Student: The target is the mycobacterial cell wall synthesis protein Wag31: MARMTGGLTAEDVRSTEFSKPPLGKRGYDKKSVDDFLALVARRLDGRGHLGAEDVRNIAFPKPPLFQRGYNEDDVDALLDAVVATLER

The starting minibinder is: MSEEEKKELIEEEAEEILDILLNDLKLSKEEVKEIIKKVLKEGDARLGENGYLAIDPDNPNAVVFLIGPGIVNIIEREVLEKALKIVEEL

Folding the sequences together gives this model.
């Protein structure tokens, strides 16, 4: 809630932990989310050319069979905050 | 997978990426060369307003390829390198 701190930092993104999916849900594929969030962190550090529309438009596959991914709601909430940050 | 099968898969994926860049996105051969070189050297490049191509800085063998809304495409760096070789020979 400070003046420049209405948005996320790269460290906020890198340190975010996601819950397991609820029962009956497989979640988002971890590798795909991790690869994309690395690009988000780079952009929040002022590098690269990832834009808010890329974040808004992204979708992630389900994890491989017998693997659990990241909780979809947790990932979606972080991405919503990233979009808000990049649009400032 | 045998080494020969890996080479065929890489070439097939590289040709598919080139088909998207040249035919779906309507980029010229020279634009495709420049974009791939920029990604390999600098880490990312835009593909017009709605497309994006980037190496994961934490996993440099993974390349993120976005073209508008949809499921993210992760390709191997080797596929991108092969695509460059193919387009340079055209």

How does it sit?

Tutor: Binder D44 and R46 form salt bridges with target R42 and D54, while binder Y52 rests against target H49 and L50. Binder A54, V64 and L66 cover target L39 and I58, and the binder's loop at 69–72 pairs with the backbone of target N57 and A59. All structures and binding outcomes here are computed, and none has been measured.

Student: Binder Y52 touches target H49 and L50, and binder G70 makes backbone bonds. What about Y to M at position 52 and G to S at 70?

Tutor: That is predicted to be strongly deleterious against the parent, meaning the best design so far. No reliable pose emerges; the ring or glycine's flexibility may matter.

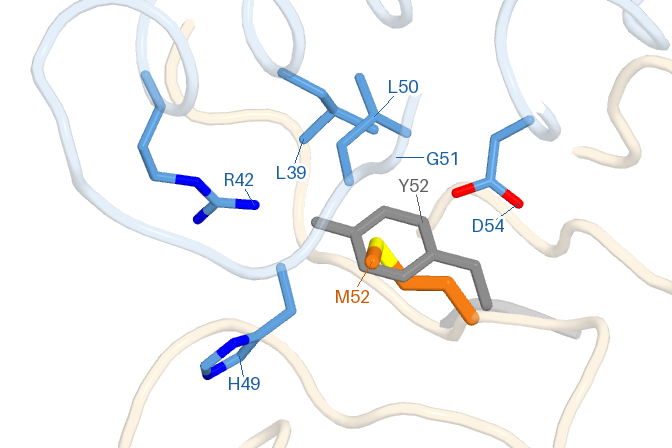
Y to M at position 52 near target H49 and L50, with the old side chain gray, the new orange and target residues blue. Only one of the repeated predictions is pictured each time, with dashes for its possible hydrogen bonds; some don't hold up in repeat predictions, and the text doesn't count them.

Student: And R to S at position 46, Y to F at 52, P to Y at 69 and I to M at 71? The originals touch target H49, L50, D54, N57, A59 and P61.

Tutor: The prediction is strongly deleterious, with no dependable placement. Serine cannot keep arginine's salt bridge, which may contribute.

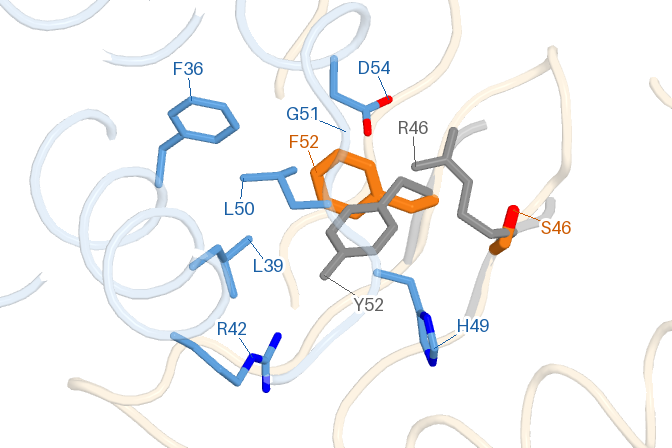
Y to F at position 52 and R to S at 46, near target H49 and D54.

Student: What about D to P at position 56, P to A at 57, L to V at 66 and G to I at 70? These contact target D35, A38, D54 and N57 through A59.

Tutor: This mutant is predicted to be severely deleterious, and its pose is uncertain. Moving proline and replacing glycine could distort both loops.

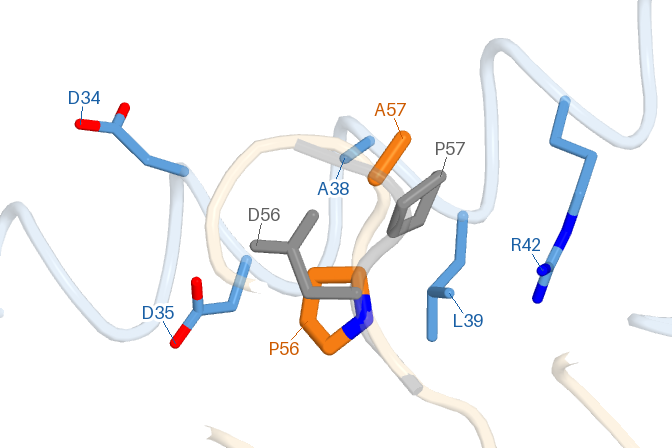
D to P at position 56 and P to A at 57, near target D35 and A38.

Student: Binder L66 touches target D54 and I58, and binder V72 target I58 through F60. Suppose we make L to I at position 66 and V to I at 72?

Tutor: A strongly deleterious effect is predicted. Both isoleucines reach target F36, but the loop loses backbone bonds, suggesting that the new packing displaces it.

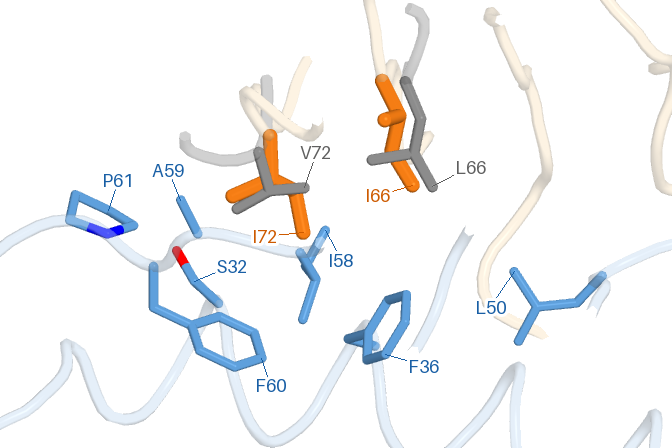
V to I at position 72 and L to I at 66, near target F36 and I58.

Student: How about L to I at position 66 with A to T at 62, which grazes target D35?

Tutor: This pair is also predicted to be strongly deleterious. Without a trustworthy pose, contacts cannot explain why.

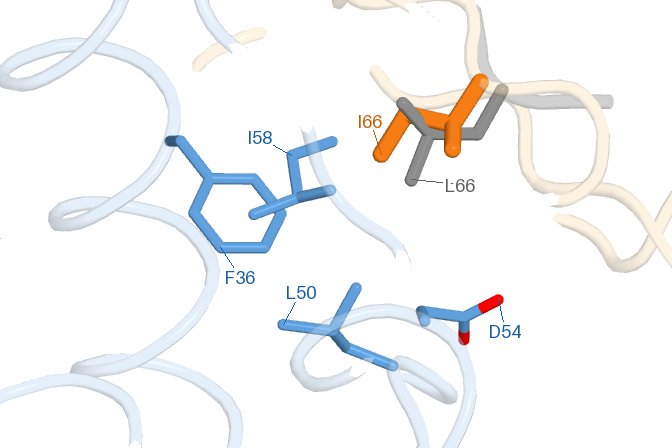
L to I at position 66, near target F36 and I58.

Student: Take Y to I at position 52, P to K at 69, I to T at 71 and V to T at 72. The originals cover target H49, L50 and N57 through P61.

Tutor: They are predicted to be highly deleterious, leaving the placement unresolved. A more polar loop probably suits that greasy stretch poorly.

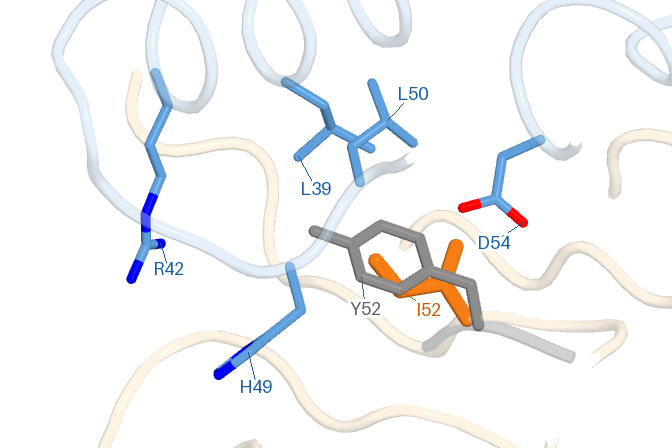
Y to I at position 52, near target H49 and L50.

Student: And Y to Q at position 52, beside target H49, with A to Y at 54, against target L39?

Tutor: Strongly deleterious, by prediction, with no settled pose. Tyrosine may crowd alanine's space, or the lost ring may be responsible.

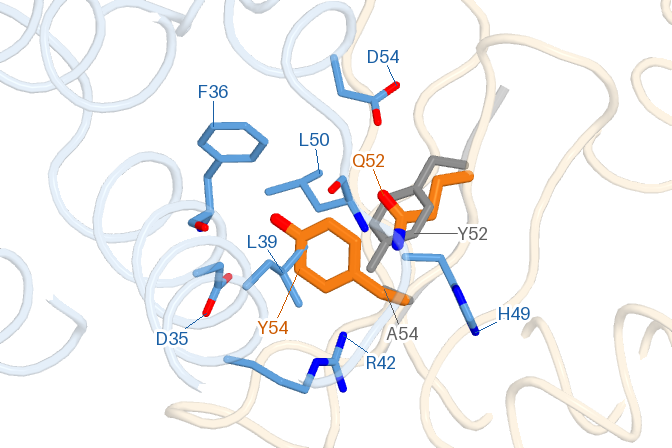
Y to Q at position 52 and A to Y at 54, near target L39 and H49.

Student: What if L to Y at position 25, away from the interface, joins L to I at 66 and V to I at 72, both on target I58?

Tutor: The combination is predicted to be strongly deleterious. Binder Y25 makes no lasting contact, and the loop again loses backbone bonds as the isoleucines reach target F36, a likely cost.

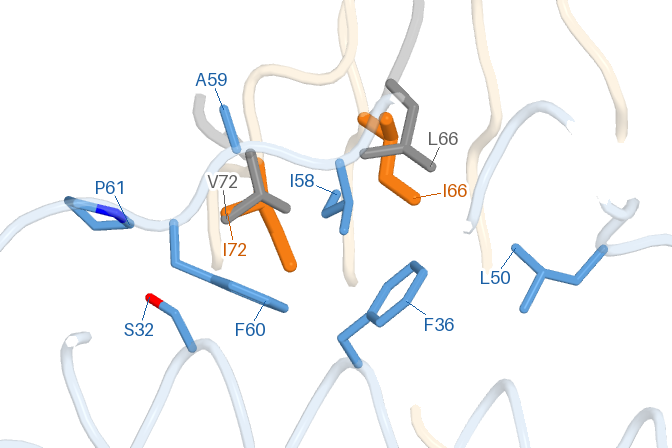
V to I at position 72 and L to I at 66, near target F36 and F60.

Student: Consider D to M at position 44, R to L at 46, V to I at 64 and L to I at 66. These supply both salt bridges and touch target D35, L39 and I58.

Tutor: The predicted effect is severely deleterious. No convincing pose remains, plausibly because nonpolar side chains cannot pair with the target's charges.

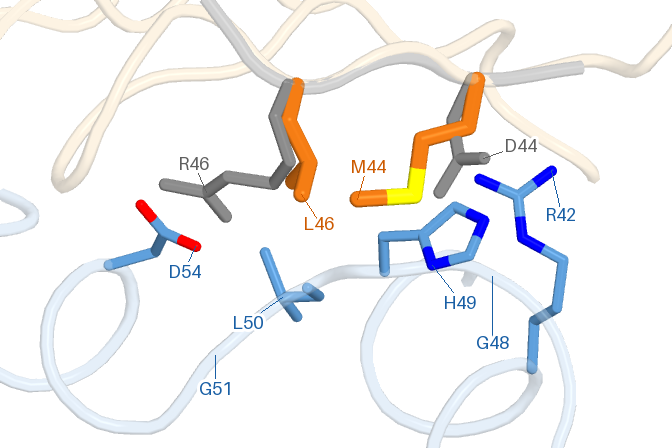
D to M at position 44 and R to L at 46, near target R42 and D54.

Student: Binder D56 and A62 lie by target D35, and binder L66 on target I58. What of D to A at position 56, A to T at 62 and L to I at 66?

Tutor: This mutant is predicted to be beneficial and becomes the parent. Binder T62 and N59 hydrogen-bond to target K31 and D35, respectively. The other two mutations fared badly without A56, so it makes the difference here, probably by removing repulsion from target D35.

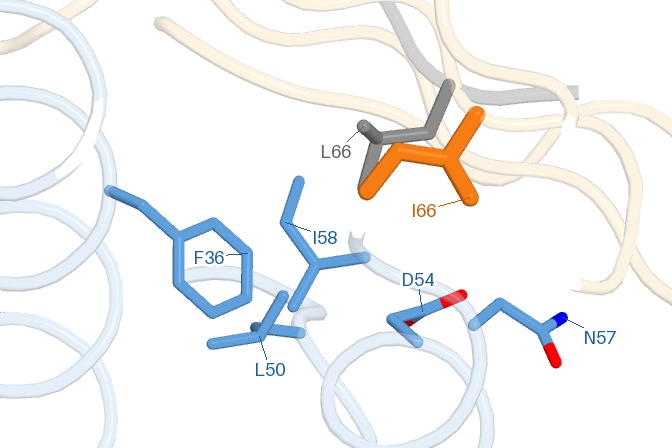
L to I at position 66, near target D54 and I58.

Student: And I to V at position 10, K to I at 38, I to M at 71 and V to I at 72? In this parent, the first has no stable contact, the next two brush target H49 and N57, and the fourth touches target I58.

Tutor: Together they are predicted to be beneficial, and all carry forward. Binder M71 lies across target A59, F60 and P61, while binder I72 meets target F36, I58 and F60. Backbone bonds to target A59 return, so packing and pairing now seem compatible.

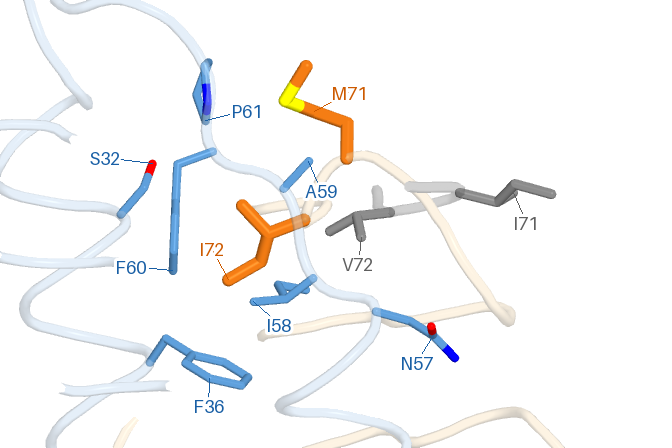
V to I at position 72 and I to M at 71, near target F36 and F60.

Student: What about D to E at position 44, Y to F at 52, P to E at 57 and I to F at 66? The first two bond to target R42; the others touch target A38, L39, F36 and I58.

Tutor: The prediction is strongly deleterious, without a reliable pose. Lengthening the acid and removing the hydroxyl may disturb the bonds to target R42.

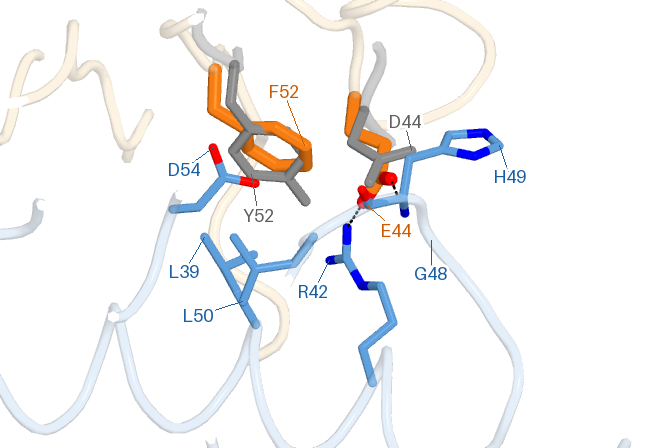
D to E at position 44 and Y to F at 52, near target R42 and H49.

Student: Binder L47 has no persistent contact, and binder N50 skims target D54. How do L to V at position 47 and N to K at 50 fare?

Tutor: They are predicted to be beneficial, giving a new parent. The contacts are essentially unchanged and do not explain the gain.

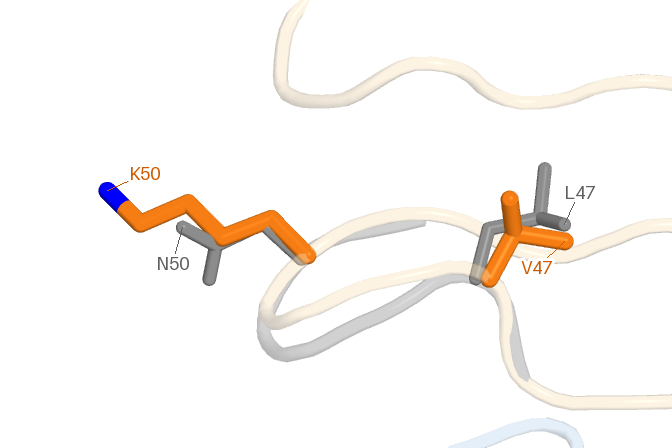
N to K at position 50 and L to V at 47, with no target residue close enough to draw.

Student: And Y to D at position 52 with N to Q at 59? These hydrogen-bond to target R42 and D35.

Tutor: That pair is predicted to be highly deleterious, with no clear placement. Aspartate probably cannot replace the ring's packing against target L39, H49 and L50.

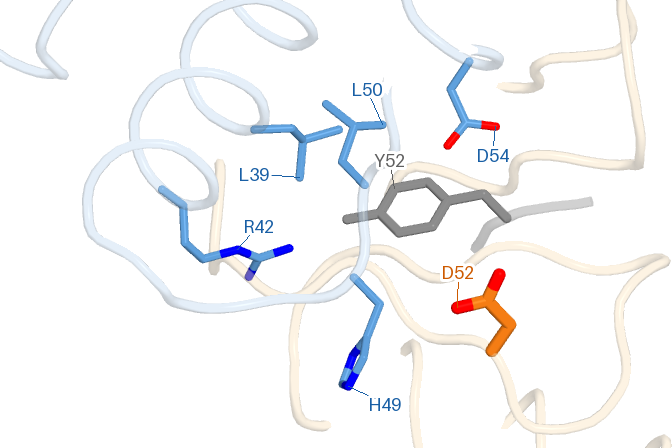
Y to D at position 52, near target L39 and R42.

Student: Suppose we make V to Y at position 64, P to E at 69, M to Y at 71 and I to V at 72? The originals cover target L39, F36 and N57 through P61.

Tutor: The mutant is predicted to be deleterious. Binder Y64 gains contacts, including a bond to the backbone of target S32, but binder Y71 disengages and V72 keeps only target I58. The loop's losses apparently outweigh the gain.

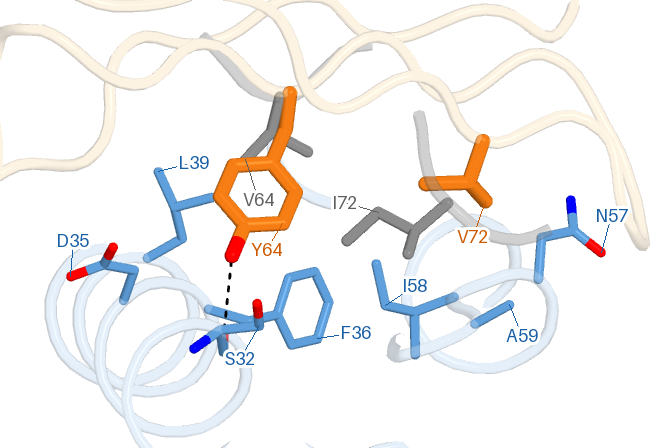
I to V at position 72 and V to Y at 64, near target F36 and I58.

Student: What of I to L at position 66, P to R at 69, G to Y at 70 and M to R at 71? These hold target F36 and N57 through P61.

Tutor: A strongly deleterious result is predicted. The loop largely lets go and packing against target F36 disappears, perhaps because the bulky, charged loop fits poorly.

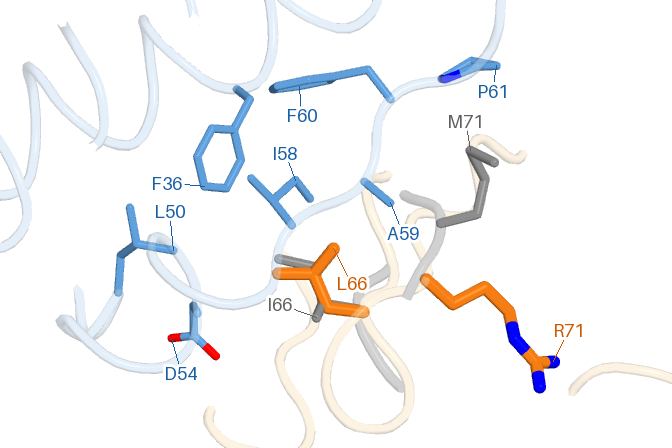
I to L at position 66 and M to R at 71, near target I58 and F60.

Student: And R to K at position 46, N to D at 59 and I to A at 66? They engage target H49, D54, D35, F36 and I58.

Tutor: These are predicted to be strongly deleterious. Binder K46 and D59 form salt bridges with target D54 and K31, but the lysine loses target H49 and the alanine scarcely reaches target I58. Charge pairing seems insufficient to replace that fit.

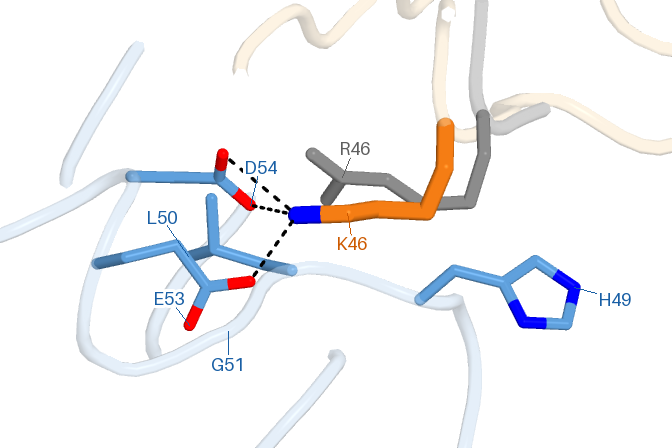
R to K at position 46, near target H49 and D54.

Student: Which design comes out best?

Tutor: The current parent, predicted to be far better than the start, carries V10, I38, V47, K50, A56, T62, I66, M71 and I72: MSEEEKKELVEEEAEEILDILLNDLKLSKEEVKEIIKIVLKEGDARVGEKGYLAIAPDNPNTVVFIIGPGMINIIEREVLEKALKIVEEL

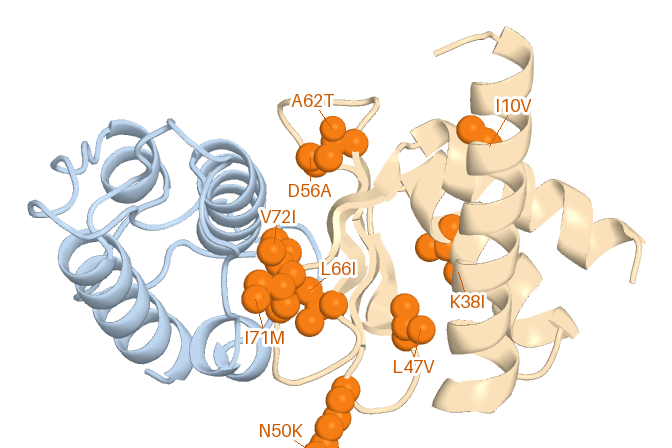
The final complex, with the target pale blue, the binder pale orange and side chains changed from the start as orange spheres.

Student: What does this target want from a binder?

Tutor: The predictions favor keeping binder D44, R46 and Y52, an acid, a base and a hydroxyl-bearing ring, around target R42, H49 and D54. Near target D35 and K31, they favor small, uncharged binder A56 with hydrogen-bonding N59 and T62. Compact binder A54, P57 and V64 cover target L39. Hydrophobic binder I66, M71 and I72 cover target F36 and I58 through P61, while binder G70 and I72 pair with the target backbone.

They disfavor an acid at binder position 56, replacing binder Y52, and extra packing that costs the loop its backbone bonds. Most of these preferences are inferred from grouped mutations, and context matters: binder I66 and I72 appear in both deleterious mutants and the best design.